A nanobody that settles against exposed β-strands has a mixed chemical problem to solve: it must cover greasy side chains while satisfying the charged groups and backbone edges among them. The target here, a peptidase sequence from metagenomes, presents just such a surface. All the structures and binding effects that follow are computed estimates, which only experiments could confirm.

Target: MRGIAIKQLTECVPGGSEDYRAGYILKFNYDVDAVEQLKKLVPHTHREWHPDAHFWWVSEEYENVLTKMFGNFEALTKWQGKLL

Starting nanobody: QVQLQESGGGLVQAGGSLRLSCAASGGTVSKLSVGWFRQAPGKEREFVAASSRGDGSTYYADSVRGRFTISRDNAKNTVYLEMNSLKPEDTAVYYCAARKVFLGNLGSQSFYEFWGQGTQVTVSS

Predicted complex (target, then binder):
């Protein structure tokens, strides 16, 4: 990340796209820089914007992008699941 | 764009039954996970029942399990909530909600994308 602060998700869970492709469903507070970076790093074929509930789906193939962009991604998706 | 319309609410005596309908347009109900939520005055909206997209698996809140049944009629593009043995504490505005994405927590309203306007259910003593 070129000089861009690490971002935070407000919500993130594992989940499938409209076509049952494995990935992550995520929300973050409006941040034009975060949206631009997500679109730059994840091809449009591997992400979906869902405007009515204001969330993104991102393919599991781009999990490394989410780990680098969002400081709490692993806590929300991998560590919290172990405690349940 | 998916639109949902609830119907079937009303006034009923305790012990009675009602059947709520959620008619979908602008989308196909078989491609949606559909949930019923309710909100009593002064309380937060709470989960009632859901049917998962795909295999149609059903899930119920503990407070309604055994009394309420969710079902689908894909030919009519409609989801139903059959409510039996109604109690005064079931009094609430009932909302139908749906989502296109697939995930395991059907009781969380956070990722439901489309919501109906609600139908009032009032259960008298």
């Amino acid at each position: 990340m070129r000089g861009i602060a690490i971002k935070q998700l407000t919500e993130c869970v594992p989940g499938g796209s409209e076509d049952y492709r494995a990935g992550y469903i995520l929300k973050f507070n409006y941040d034009v820089d975060a949206v631009e970076q997500l679109k730059k790093l994840v091809p449009h074929t591997h992400r979906e914007w869902h405007p009515d509930a204001h969330f993104w789906w991102v393919s599991e193939e781009y999990e490394n992008v989410l780990t680098k962009m969002f400081g709490n991604f692993e806590a929300l998706t991998k560590w919290q699941g172990k405690l349940l | 764009q998916v639109q949902l319309q609830e119907s079937g609410g009303g006034l009923v005596q305790a012990g009675g039954s009602l059947r709520l309908s959620c008619a979908a347009s602008g989308g196909t109900v078989s491609k949606l996970s559909v949930g019923w939520f309710r909100q009593a005055p002064g309380k937060e909206r709470e989960f009632v029942a859901a049917s998962s997209r795909g295999d149609g698996s059903t899930y119920y809140a503990d407070s309604v399990r055994g009394r309420f049944t969710i079902s689908r009629d894909n030919a009519k593009n409609t989801v139903y909530l059959e409510m039996n043995s109604l109690k005064p504490e079931d009094t609430a505005v009932y909302y139908c909600a749906a989502r296109k994405v697939f995930l395991g927590n059907l009781g969380s309203q956070s990722f439901y994308e489309f919501w109906g306007q609600g139908t009032q259910v009032t259960v008298s003593s």

Residues are numbered sequentially along each chain, with no antibody numbering scheme. The nanobody reaches the site mainly through its CDR3 loop, while CDR2 meets target E18 and Y20. Every mutation is in the binder, and each mutant is built on and compared with the running best, initially the starting design.

The first mutant is F111I. The original CDR3 phenylalanine lies against target E11, V13, I25, K27 and F55. Basically, F111I pushes predicted binding sharply downward, and no reliable complex emerges. Isoleucine is still hydrophobic, but probably cannot cover this patch as a flat ring does.

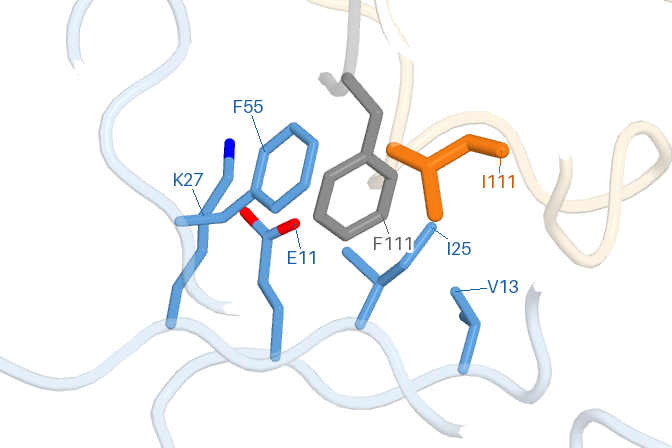
F111I beside target E11, V13, I25, K27 and F55, with the old side chain gray, the new one orange and the target blue. Here and below, any dashes link polar atoms that lie close in one sampled model; the text follows the consensus of the predictions, so the two can differ.

Next comes R53E+F102Y+F114S. In CDR2, R53 hydrogen-bonds to target Y20 and the E18 backbone. In CDR3, F102 rests on target Y20 and pairs its backbone with G16, while F114 touches target D52. When you put these three into the binder, predicted affinity falls steeply. The binding position becomes uncertain. A glutamate near target E18 could be repelled, but any of the three might be responsible.

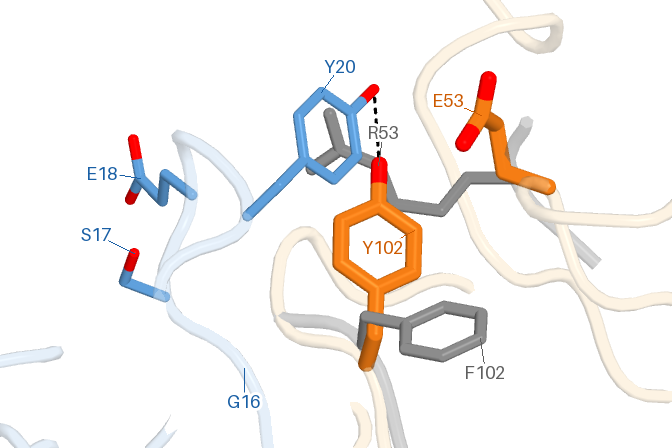
F102Y and R53E with target G16, S17, E18 and Y20.

R53H+F102A changes the same two neighbours of target Y20. This variant is one to drop, as it is predicted to bind worse. H53 still hydrogen-bonds to target Y20, A102 keeps the backbone bond to G16, and some new contacts form elsewhere. The bond to the target E18 backbone disappears, however, and that loss or the smaller side chains may explain the decline.

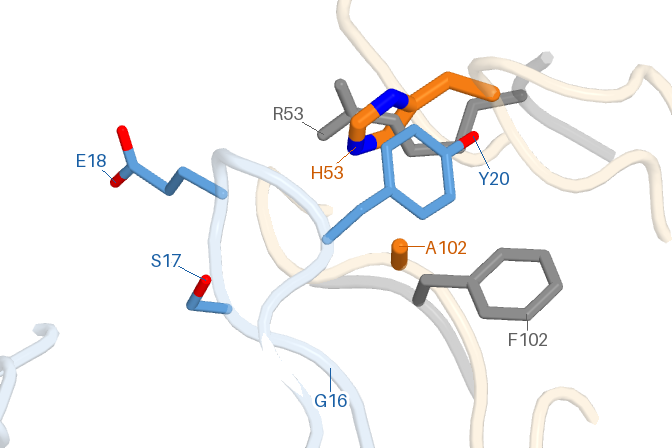
F102A and R53H with target G16, S17, E18 and Y20.

V101A trims a valine that nestles against target I25, H50 and F55. The model suggests that it leaves affinity far lower than before, with no dependable placement of the binder. Removing two methyl groups probably leaves a gap over a hydrophobic part of the site.

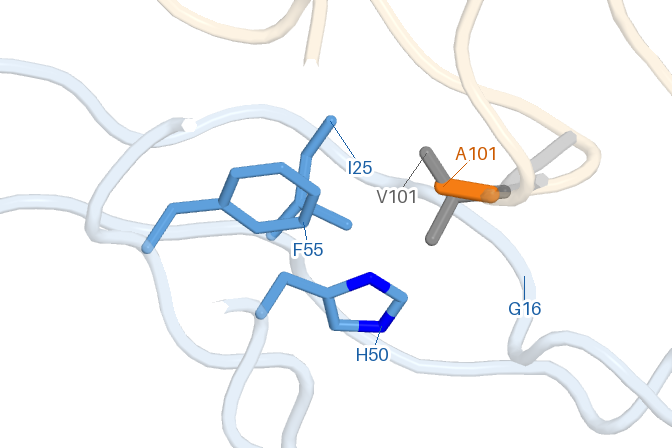
V101A with target G16, I25, H50 and F55.

F111Y+Y112F moves a hydroxyl between neighbours: F111, on the patch around target I25, and Y112, which only grazes target A53. The prediction: a much worse binder. No convincing arrangement is found. The extensive contacts of position 111 make it a suspect, though this pair cannot settle the matter.

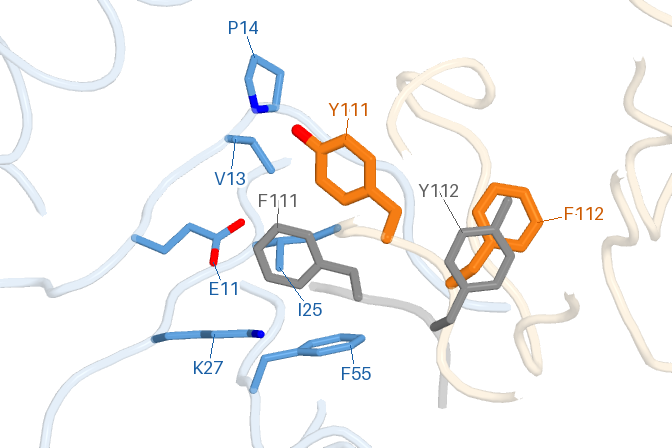
F111Y and Y112F near target E11, V13, I25, K27 and F55.

In L103F+S110N, the leucine being replaced leans on target I25, and the serine hydrogen-bonds to target E11 and, through its backbone, to K27. Basically, the pair pushes computed binding far downward. The complex is poorly defined. Both replacements are larger, so crowding at either position is plausible.

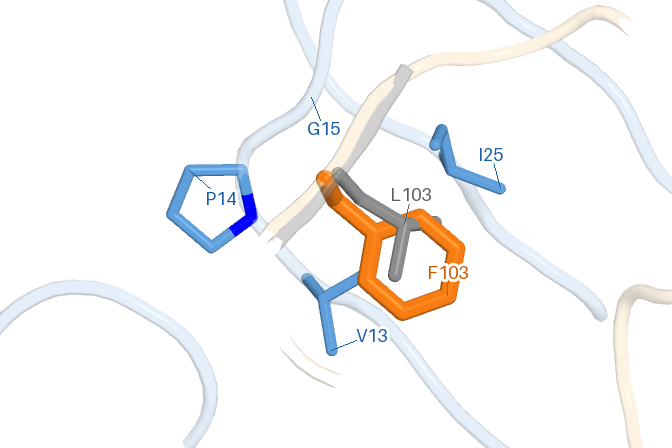
L103F with target V13, P14, G15 and I25.

F102H+S108L replaces the ring on target Y20 and a serine that just brushes target E11. When you put both into the binder, predicted affinity rises, and this becomes the running best. H102 keeps the backbone bond to target G16 and now packs there instead of on Y20, while L108 reaches target V13. The added hydrophobic contact is a reasonable explanation, although neither mutation is tested alone.

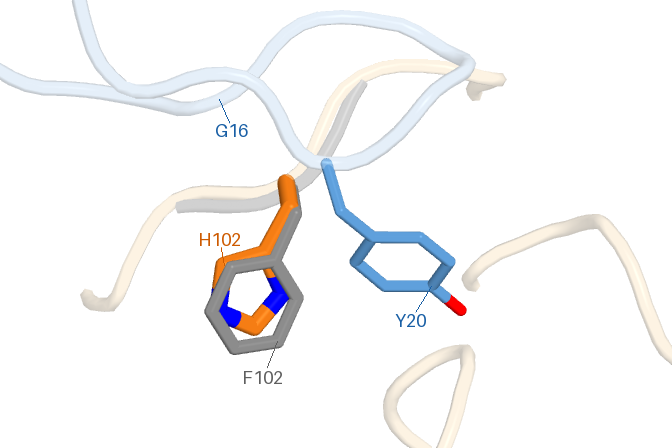
F102H with target G16 and Y20.

S110T+F111L alters both the serine bonded to target E11 and the ring beside it. The variant is a drop, expected to bind much worse, and its placement is unreliable. Threonine keeps a hydroxyl but adds a branch, and leucine gives up the ring; either could spoil the fit.

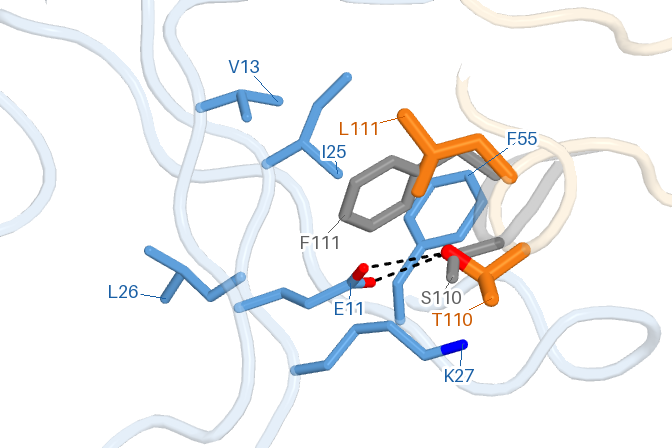
F111L and S110T with target E11, V13, I25, L26, K27 and F55.

K100R+G104P changes a lysine lying against target E18 and a glycine with no lasting target contact. The model suggests that the pair leaves affinity lower than before. Yet R100 forms a salt bridge with target E18, and P104 skims target P14. These contacts do not explain the loss, so an attractive-looking salt bridge is no guarantee of improvement.

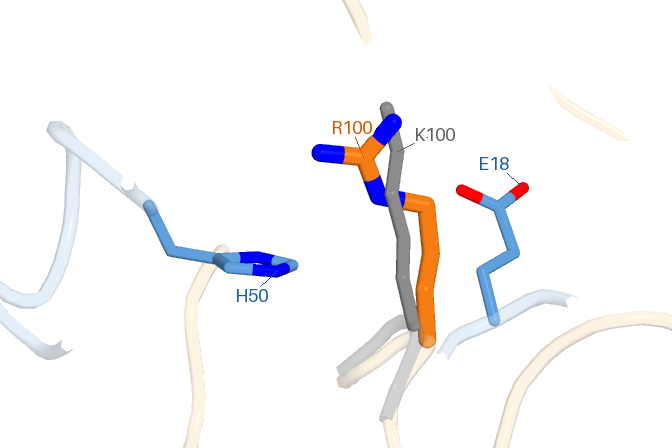
K100R with target E18 and H50.

F114L replaces the ring that rests on target D52. The computed verdict: a far worse binder, with no trustworthy pose. One packing partner hardly accounts for so much, so the ring may also support the shape of CDR3.

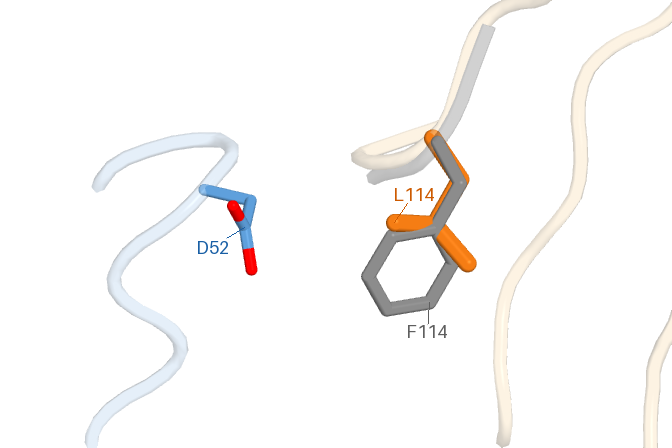
F114L, overlaid on the earlier design's pose, beside target D52.

K100R+S110R+F111M changes the lysine on target E18, the serine bonded to E11 and the ring over I25. Basically, the trio pushes predicted binding steeply downward, leaving the complex unresolved. Arginine may be too bulky at 110, or methionine too flexible at 111, but their effects cannot be separated.

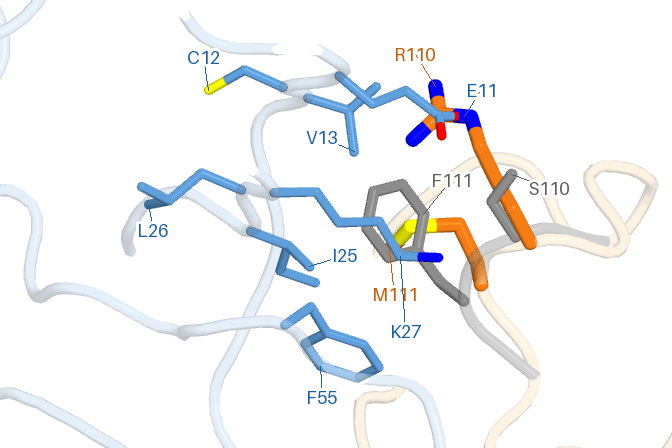
F111M and S110R, overlaid on the earlier design's pose, near target E11, V13, I25, K27 and F55.

K100N changes only the lysine against target E18. When you put it into the binder, expected affinity falls a long way, and no clear binding mode remains. Asparagine is shorter and neutral, which suggests that reach, positive charge or both matter beside this glutamate.

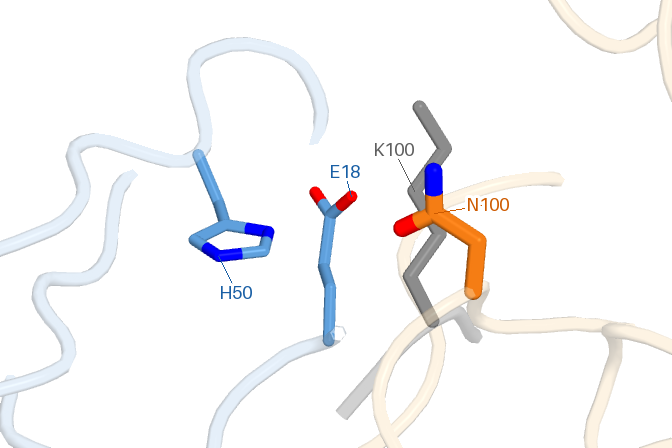
K100N, overlaid on the earlier design's pose, with target E18 and H50.

S110A removes the hydroxyl from the serine that bonds to target E11 and K27. This variant is another drop, predicted to bind far worse. A110 loses both hydrogen bonds and only grazes target E11, K27 and A53, though H102 picks up target Y20. Together with the larger replacements, this suggests that the position needs both small size and a hydrogen-bond donor.

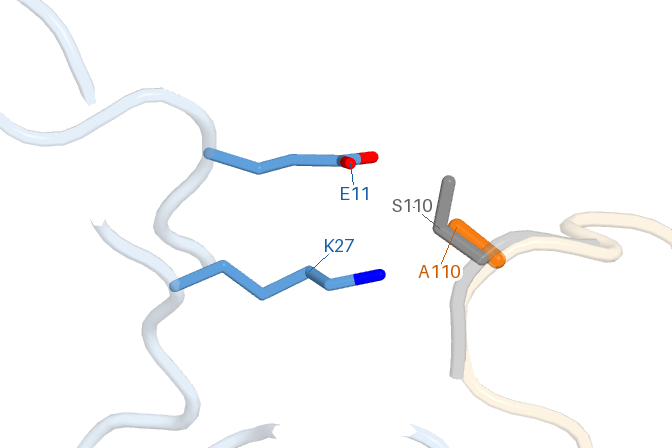
S110A with target E11 and K27.

E113M replaces a glutamate that hydrogen-bonds to target H50 and lies against H50, A53 and F55. The model suggests that it leaves affinity much lower, and cannot place the binder with confidence. Methionine could supply packing, but probably cannot stand in for the hydrogen bond.

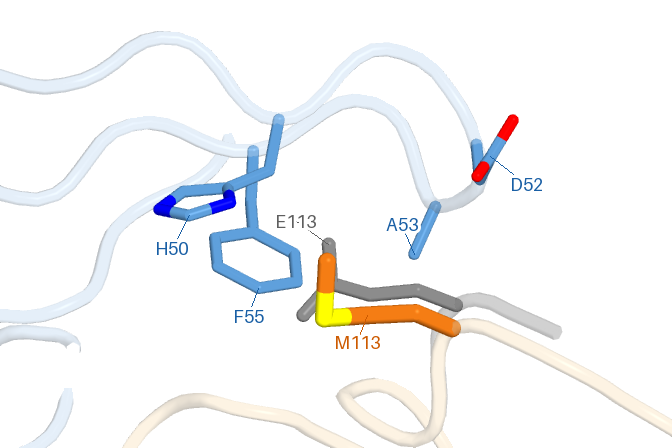
E113M with target H50, D52, A53 and F55.

R99F changes a CDR3 arginine that makes no persistent contact with the target. The prediction: a better binder, which takes over as the running best. F99 makes no steady contact either, but H102 now packs on target Y20, while binder R53 lets go of it. The benefit is presumably indirect, perhaps through the shape of the loop.

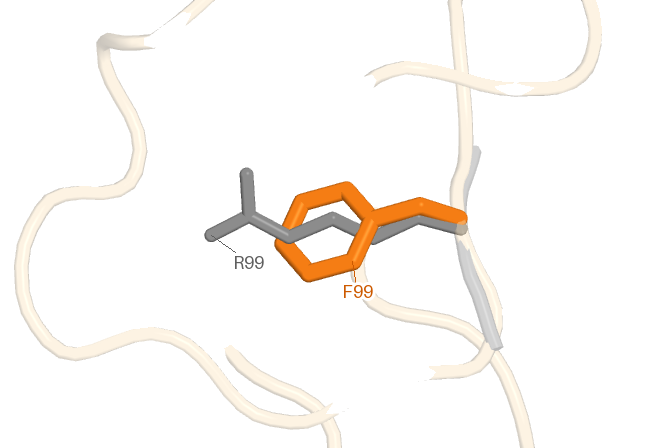
R99F, with no target residue close enough to be drawn.

K100R+G104P returns on this new background, again replacing the lysine on target E18 and the non-contacting glycine. Basically, it pushes predicted binding neither way, so the running best stands. R100 packs on target E18 without a salt bridge, and P104 meets target V13. The same pair fared worse before F99, so its effect seems to depend on the surrounding loop.

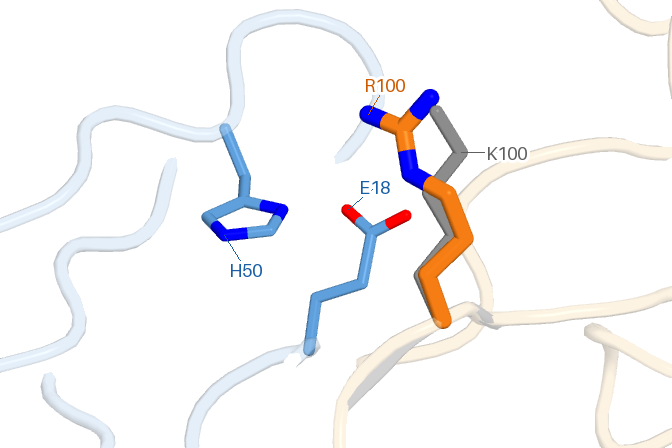
K100R with target E18 and H50.

F111Y, now alone, adds a hydroxyl to the ring among target E11, V13, I25, K27 and F55. When you put it into the binder, computed affinity falls. Y111 keeps those contacts and gains a hydrogen bond to target E11, but binder L108 loses target V13. The hydroxyl may disturb nearby packing by more than its bond repays.

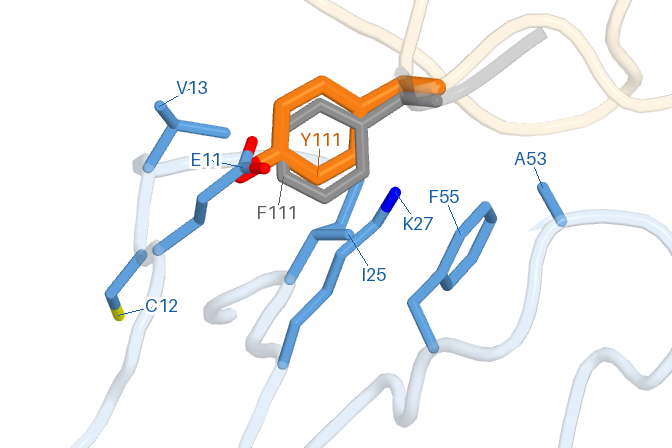
F111Y with target E11, V13, I25, K27 and F55.

S52L+G104P+E113H changes a CDR2 serine and the CDR3 glycine, neither in steady contact with the target, along with the glutamate bonded to target H50. This variant is a keeper, predicted to bind better. L52 stays clear of the target, P104 packs on target V13 and P14, and H113 keeps the H50 hydrogen bond while resting on H50 and F55. Binder R53 adds packing on target E18 and F111 on target L26, while L103 leaves target I25. Histidine can hydrogen-bond much as glutamate did, and proline may stiffen the loop, but no single mutation can take the credit.

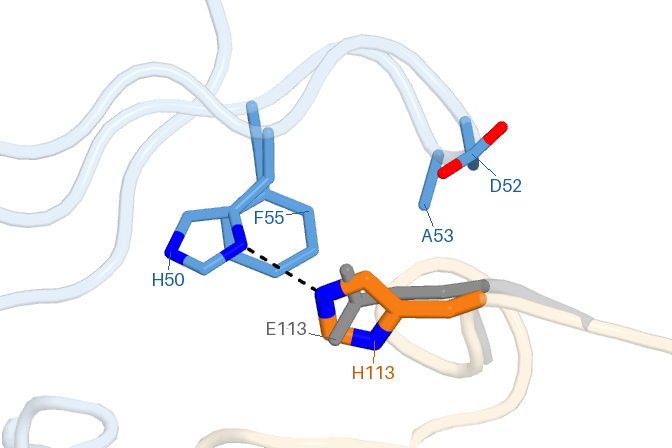
E113H with target H50, D52, A53 and F55.

That mutant is the best overall. It carries S52L+R99F+F102H+G104P+S108L+E113H, has a confidently modelled interface and is predicted to bind far better than the start.

Final nanobody: QVQLQESGGGLVQAGGSLRLSCAASGGTVSKLSVGWFRQAPGKEREFVAASLRGDGSTYYADSVRGRFTISRDNAKNTVYLEMNSLKPEDTAVYYCAAFKVHLPNLGLQSFYHFWGQGTQVTVSS

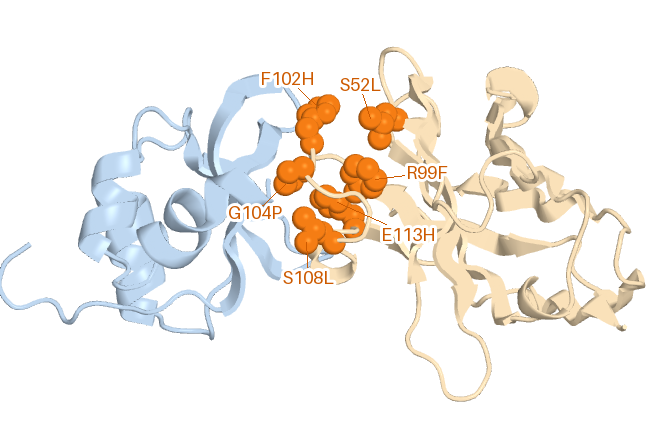
The final complex, with the target pale blue, the binder pale orange and the side chains that differ from the start as orange spheres.

For this target, the predictions favor covering the patch around I25 and F55 with valine at binder position 101 and phenylalanine at 111. Around that core they favor serine at 110 for target E11 and K27, a long positive side chain at 100 for target E18, and phenylalanine at 114 beside target D52. Position 113 appears to need a hydrogen-bonding partner for target H50, either glutamate or histidine. The best design also keeps binder R53 against target E18, pairs the backbone of H102 with target G16, and covers target V13 with P104 and L108, though these were never tested singly. Phenylalanine at 99 seems to help from outside the interface.

The predictions argue against shrinking 101, replacing the ring at 111 or 114, adding a hydroxyl at 111, and removing the polar groups at 110 or 113 or the long charged chain at 100. They also caution against trusting a new hydrogen bond or salt bridge without checking what happens to the packing around it.